The target is a NUDIX hydrolase from Streptomycetaceae, or possibly one domain of it: MVVPAPRLRRVALVVLLDRCRRTALLVQWAGAWAPLAGGVGFGSSYEVAAAAVARVRTGSAEVRYGAVVGHVWATGPAWSGTRVERRLLLAVPAGPLDAQAVRNLAEAGPLPARWWTAAELRESGVPVRPPELPEVVDGYLDGRLPDGPLTLDWR

The starting binder is an 87-residue minibinder: GLHKDDKLIITEKKRGDGSYIVHVIFKPAGYPYEFITLDFIASDKKDVERLKKLFYDNMKVFKEESLRDVALPSYEKIYKLVEENFN

The site takes in the target's N-terminal stretch from M1 to R9, the segment from A37 to G41, helix residues V53 and V56, and the run from P77 to R86, along with W29, R129 and W154. Every structure here is computed, and every verdict on binding is scored from those models rather than measured. Each step makes one or more swaps in the parent sequence, the best binder so far.

## Step 1: T37E/I41Y/L72D

Binder T37 and I41 sit in the third strand, and L72 in a loop. The starting binder has no reliable pose, so their contacts are unknown. Together, the swaps are predicted to enhance affinity, and the variant becomes the parent sequence.

A pose now emerges. E37 packs against target R7 and forms a salt bridge with it. Y41 makes a backbone-to-backbone hydrogen bond with target V3 and packs on V3 and A5, while D72 finds no steady partner. The binder's strand probably pairs with the target's N-terminal strand, though no swap can be credited alone.

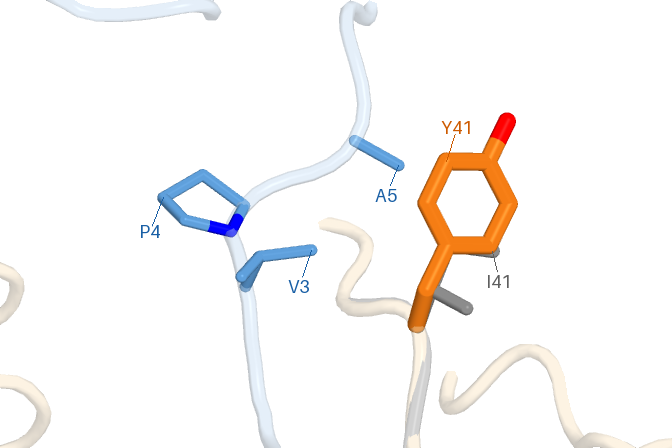
I41Y beside target V3, P4 and A5, with the old binder laid onto the new pose; the old side chain is gray, the new one orange and the target blue. These views use one predicted model apiece and draw its polar contacts as dashes; the text counts only contacts that most of the models share.

## Step 2: Y41P

Binder Y41 hydrogen-bonds to the backbone of target V3 and rests against V3 and A5. The Y41P variant should bind far less tightly than the parent sequence.

The model no longer settles on a pose. Proline lacks a backbone NH and fits strands poorly, so it likely disrupts the pairing as well as removing the aromatic ring.

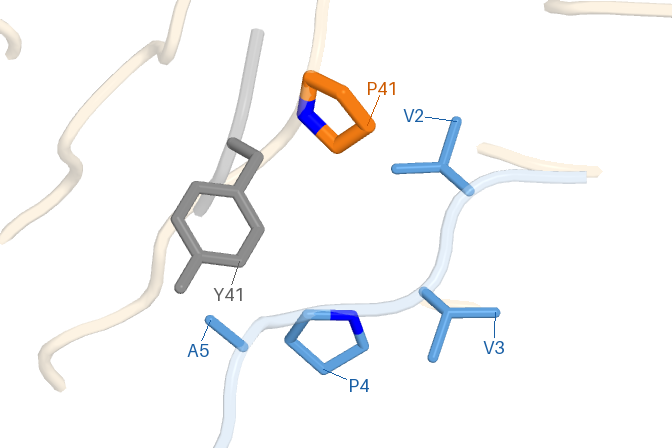
Y41P with target V2, V3, P4 and A5.

## Step 3: H3Q/F35I/E37R

Binder H3 has no steady contact, loop residue F35 hydrogen-bonds through its backbone to target R9, and E37 pairs with target R7. After these swaps, predicted binding is reduced.

No dependable pose remains. Putting arginine opposite R7 would turn attraction into repulsion, a plausible cause, although the other swaps may contribute.

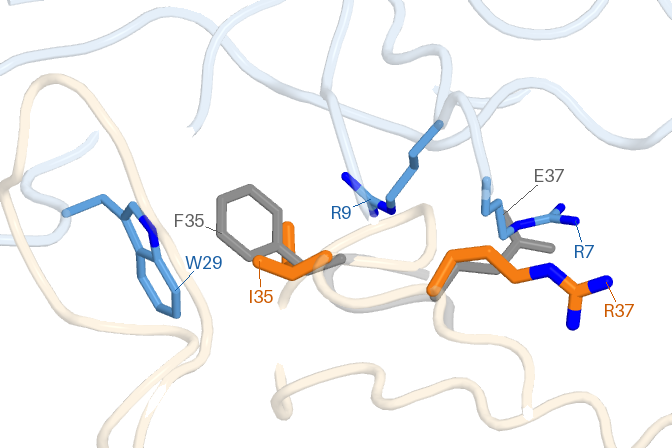
E37R and F35I, laid onto the parent's pose, with target R7, R9 and W29.

## Step 4: A29E/L38E/S74A

Binder A29 makes no lasting contact, L38 in the third strand packs on target T82, and loop residue S74 lies against target W79. Compared with the parent sequence, the variant is computed to be worse.

Its placement is uncertain. L38E puts a charge where a hydrophobic side chain packed, which may be costly, but it is not tested alone.

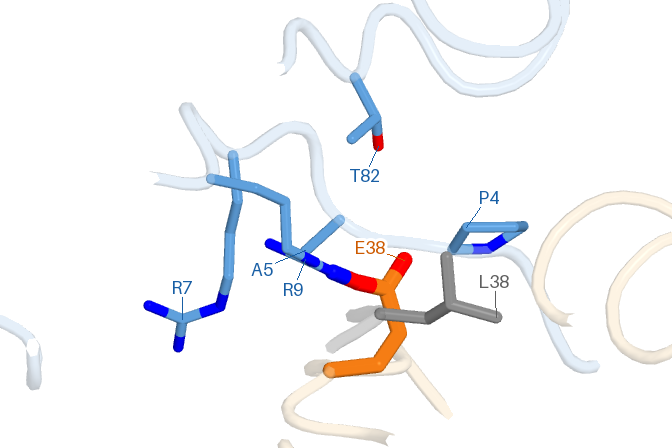
L38E with target P4, A5, R7, R9 and T82.

## Step 5: F35S/E37Y/V70P

The backbone of binder F35 bonds to target R9, E37 bridges to target R7, and loop residue V70 has no steady partner. In the modelled complex, this is an affinity-reducing change.

The pose is unresolved. Tyrosine cannot keep the salt bridge, and proline may distort the loop around binder position 70; either could explain the loss.

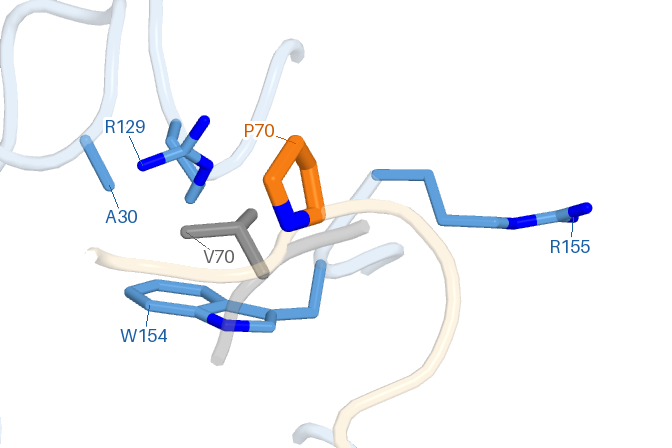
V70P, laid onto the parent's pose, with target A30, R129, W154 and R155.

## Step 6: I36T/Y41K/Y75I

Binder I36, in the third strand, has no consistent contact. Y41 lies on target V3 and A5, and loop residue Y75 on target T82. The variant is expected to bind less tightly than the parent sequence.

No convincing pose is found. Two rings that pack on the target disappear together, so lost packing is a reasonable guess.

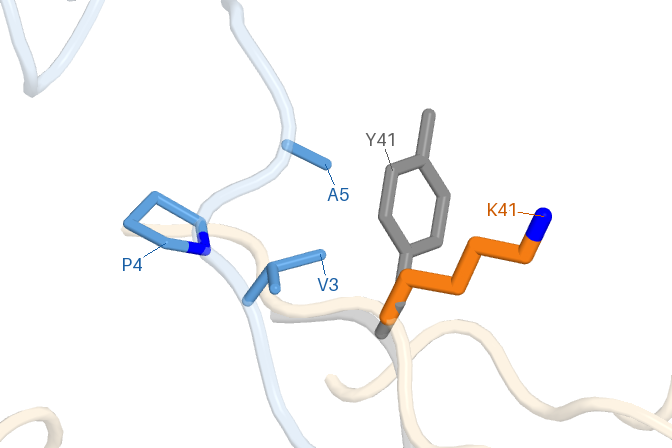
Y41K with target V3, P4 and A5.

## Step 7: Y41D

This swap changes only binder Y41, the partner of target V3 and A5. Following it, modelled binding is reduced.

The binder loses its defined position. Aspartate keeps the backbone NH, but it is short, charged and a poor strand former. Backbone bonding capacity alone is apparently not enough beside these nonpolar residues.

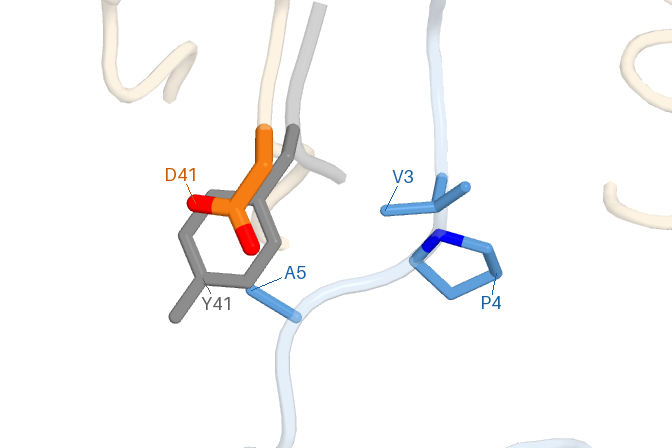
Y41D with target V3, P4 and A5.

## Step 8: P32K

Binder P32, in the loop before the third strand, packs on target helix residue V56. The prediction places P32K below the parent sequence.

The variant cannot be placed with confidence. Proline may both stiffen the loop and give valine a compact nonpolar partner, roles that flexible, charged lysine would fill poorly.

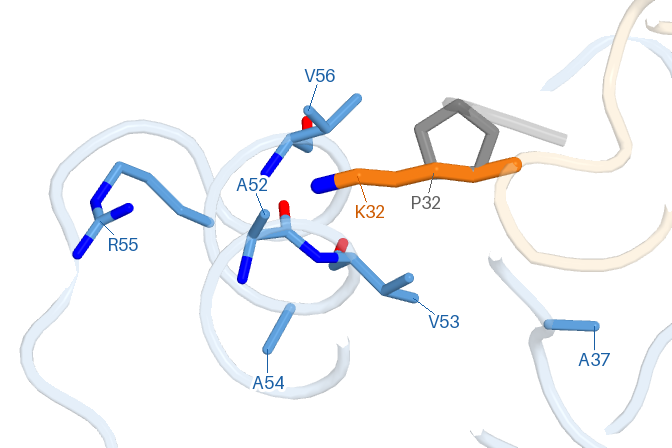
P32K, laid onto the parent's pose, with target A37 and A52 through V56.

## Step 9: S43G/P73R/E76L

Binder loop residue S43 packs on target M1 and bonds to its backbone through both main chain and side chain. P73 grazes target P77, and E76, in the third helix, packs on target W79. The combination is predicted to lower affinity.

No stable pose results. Adding glycine and removing proline could loosen two loops, but the effects cannot be separated.

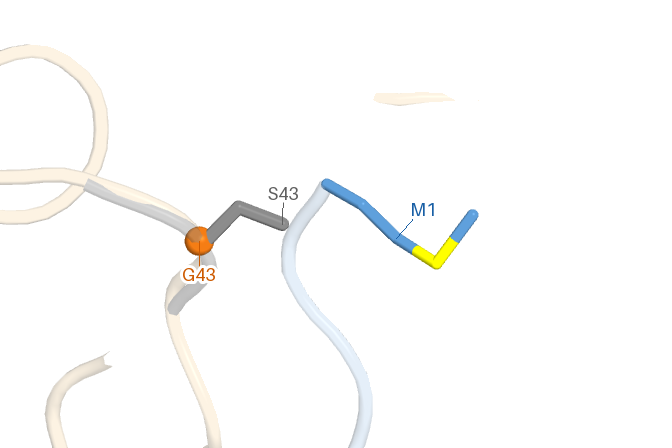
S43G, laid onto the parent's pose, with target M1.

## Step 10: F35Y/S43M/S74F

Binder F35 bonds to target R9, S43 to target M1, and S74 packs on target W79. This variant should bind less tightly than the parent sequence.

Y35 keeps the backbone bond. M43 keeps its backbone bond and packing but lacks serine's side-chain bond. F74 leaves W79 for target T75, G76, P77 and T82, and binder F40 loses touch with target V3. The bulky F74 may disturb the fit, though these contacts do not single out a cause.

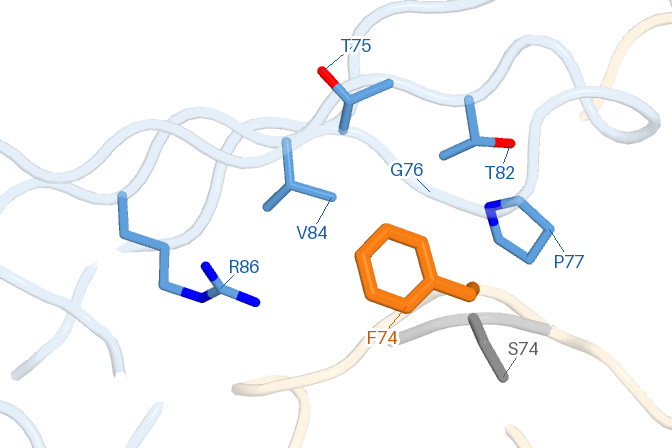
S74F with target T75, G76, P77, T82, V84 and R86, the old binder laid onto the new pose.

## Step 11: K27E/S43K/F86L

Binder K27, in the second strand, has no steady contact. S43 bonds to and packs on target M1, and F86, in the third helix, packs on target V2. With these swaps, predicted binding is greatly enhanced, and the variant becomes the parent sequence.

E27 still has no partner, K43 keeps only the backbone bond to M1, and L86 still packs on V2. The pose shifts, however: binder Y33 gains a backbone bond to target R9, binder F35 reaches target V40, and binder D69 meets target W29, while binder F40 leaves target V3. The gain probably reflects this reseating, with no one swap shown to cause it. Serine's side-chain bond appears dispensable.

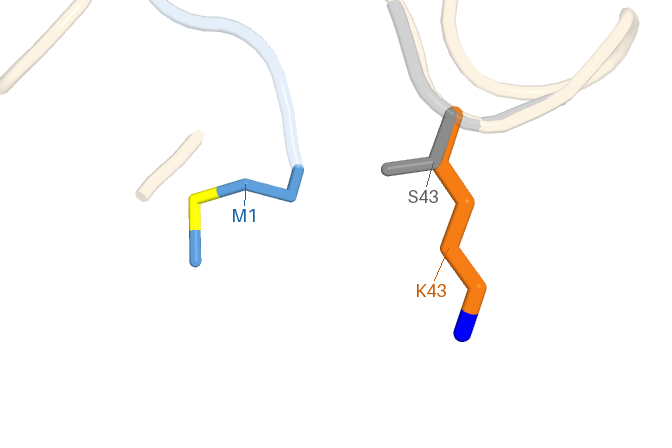
S43K with target M1, the old binder laid onto the new pose.

## Step 12: E37D

Binder E37 packs along target R7 and forms a salt bridge with it. Against the parent sequence, E37D is computed to be far worse.

D37 keeps the bridge and shows a backbone bond to R7, but the packing is gone. Binder F35 comes off target R9 and V40, and binder Y33 loses its bond to R9, while binder Y31 picks up target P110. Being one methylene shorter, aspartate may reach R7 only by displacing the neighbouring loop. Length seems to matter as well as charge.

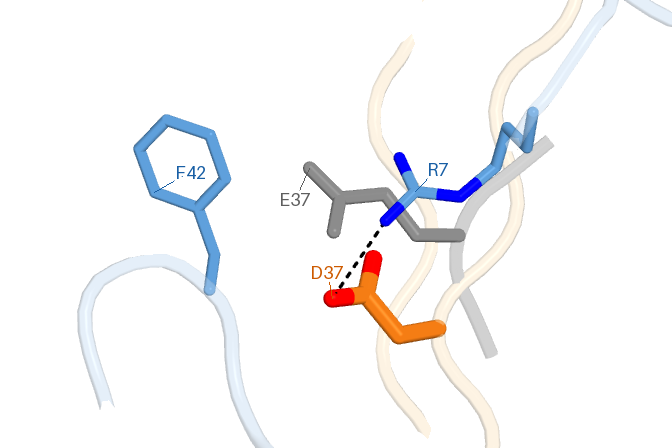
E37D with target R7 and F42.

## Step 13: L51I/Y79F/V82L

Binder L51, in the first helix, and V82, in the third, both pack on target V2. Binder Y79 packs on target P4, W79, S80 and G81 and hydrogen-bonds to target T82. These swaps are predicted to reduce affinity sharply.

The model yields no trustworthy pose. Phenylalanine lacks the hydroxyl for bonding to T82, and the other swaps reshape the packing around V2. Either could matter, however conservative the swaps look.

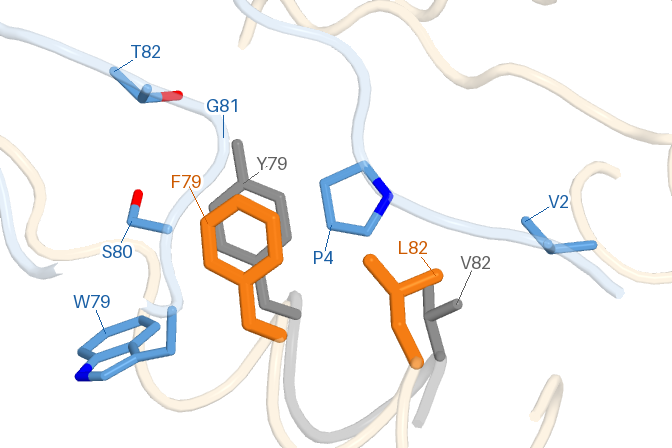
Y79F and V82L, laid onto the parent's pose, with target V2, P4, W79, S80, G81 and T82.

## Step 14: F35S/Y75H/E76K

Besides its backbone bond, binder F35 now packs on target R9, V40 and G41. Y75 rests on target T82, and E76 on target W79. The variant is expected to bind much less tightly than the parent sequence.

The pose moves. S35 holds nothing steadily, H75 bonds to target R9, and K76 stays on W79. The binder gains contacts with target V56, P110 and G39, but loses others, including a salt bridge from binder D72 to target R129. Removing the F35 ring plausibly unseats the loop, though that swap is not isolated.

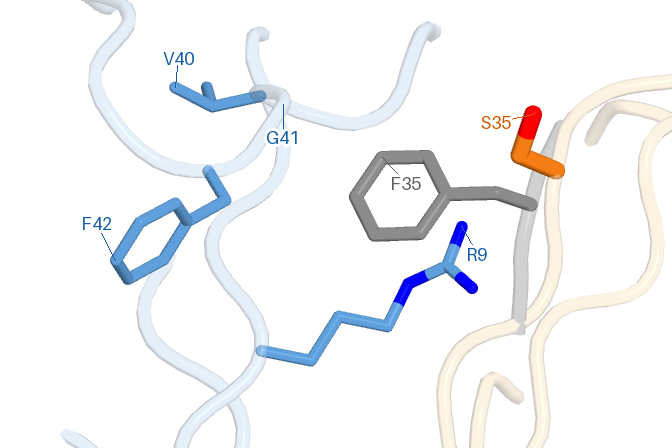
F35S with target R9, V40, G41 and F42.

## Step 15: Y33M/D39G/D69S

Binder loop residue Y33 makes backbone bonds to target R9 and G39 and packs on target A52. Binder D39 pairs with the backbone of target A5 and bridges to target R7, while D69 packs on target W29. Following the swaps, computed binding falls steeply.

No clear pose survives. D39G removes a salt bridge and probably weakens the third strand, but losing the Y33 ring or the D69 contact could also count.

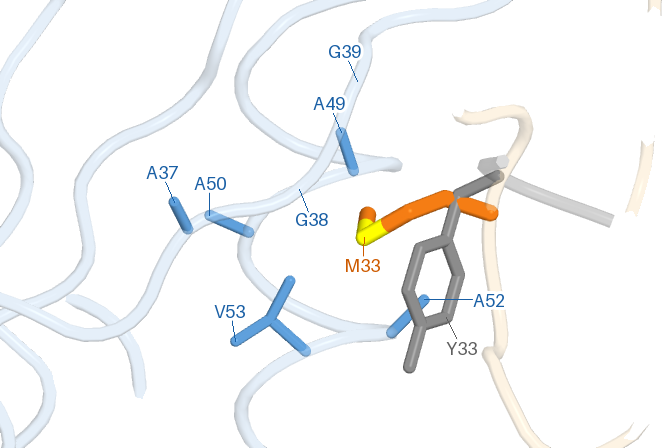
Y33M with target A37, G38, G39, A49, A50, A52 and V53.

## Step 16: E34A

Binder loop residue E34 only brushes target R9. The prediction puts E34A ahead of the parent sequence, which it replaces.

A34 makes just as little contact, but binder F35 gains packing on target G39, while binder Y33 gives up its bond to R9. The smaller side chain may let the loop settle closer. A nearby opposite charge, it seems, need not be a useful one.

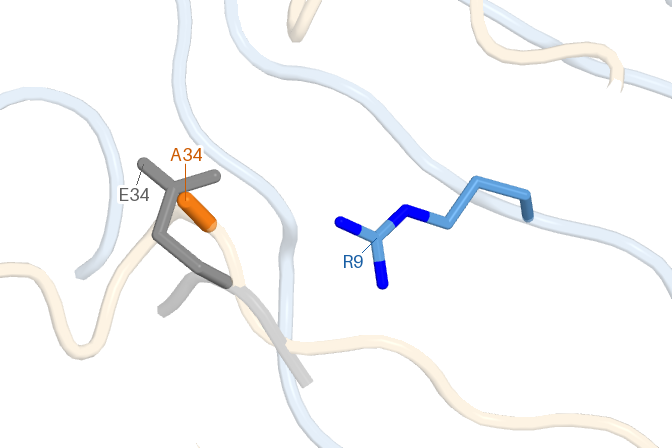
E34A with target R9.

## Step 17: Y41W

Binder Y41 bonds to the backbone of target V3 and now packs on V3, A5 and P6. In the modelled complex, Y41W is roughly affinity-neutral, and the parent sequence stays.

W41 keeps the bond and the V3 packing, trading A5 and P6 for target M1. Unlike proline or aspartate, another aromatic residue can apparently support both strand pairing and packing.

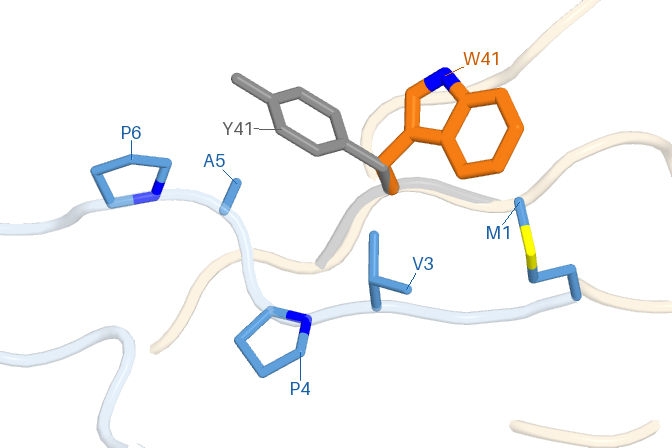
Y41W with target M1, V3, P4, A5 and P6.

## Step 18: D47I/F55L/R68K

Binder D47, in the first helix, bonds to the backbone of target M1 and packs on M1 and V2. F55, in the same helix, and R68, in the second, have no steady contacts. The variant should bind about as well as the parent sequence, by prediction, and is not carried forward.

I47 only skims M1 and V2, L55 has no partner, and K68 grazes target W29. Binder Y41 and L51 lose their packing on target V3 and V2, respectively. The contacts do not explain why these losses cost so little.

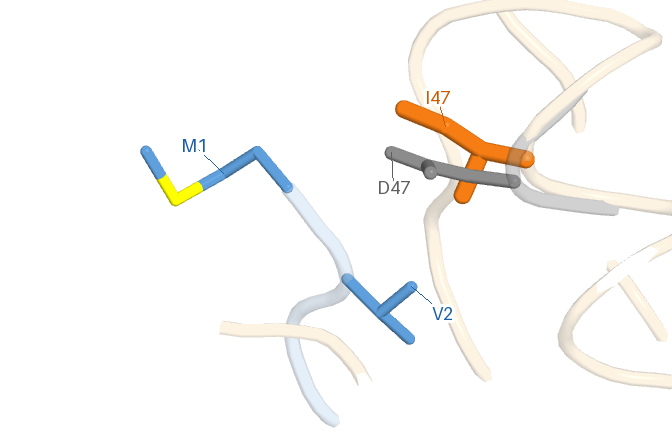
D47I with target M1 and V2.

## What the target wants

The best design overall comes from step 16 and carries K27E/E34A/T37E/I41Y/S43K/L72D/F86L: GLHKDDKLIITEKKRGDGSYIVHVIFEPAGYPYAFIELDFYAKDKKDVERLKKLFYDNMKVFKEESLRDVADPSYEKIYKLVEENLN

Its modelled interface is confident, and it is predicted to bind far better than the start.

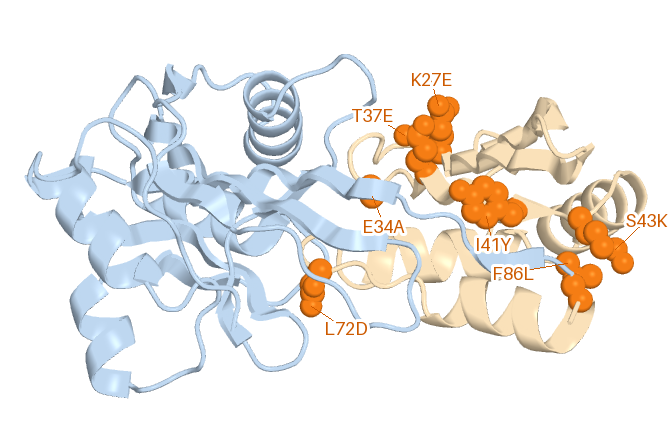
The whole final complex, with the target pale blue, the binder pale orange and side chains that differ from the start as orange spheres.

The predictions favor a binder strand running along the target's N-terminus, with backbone bonds from binder positions 43, 41, 39 and 37 to target M1, V3, A5 and R7. Position 41 does best with tyrosine or tryptophan. Target R7 is met by two acids, binder E37 and D39, with glutamate strongly preferred to aspartate at 37.

In the preceding binder loop, the models favor proline over lysine at 32 and alanine over glutamate at 34. The rings of Y33 and F35 cover target G38 to G41, R9, V53 and V56. Elsewhere, hydrophobic binder residues F40, L51, V82 and L86 surround target V2, binder Y79 packs on target P4 and W79 and bonds to target T82, and binder D72 bridges to target R86 and R129. Support for these rings, hydrophobic residues and acids at 39 and 72 comes from modelled contacts and combined swaps, so their individual worth is less certain.

The predictions argue most directly against proline or aspartate at binder position 41, a shortened acid at 37 and lysine at 32. More tentatively, they discourage reversing the charge at 37, putting glycine at 39, removing the rings at 33 and 35, and reshaping the packing around target V2 while dropping the hydroxyl of binder Y79.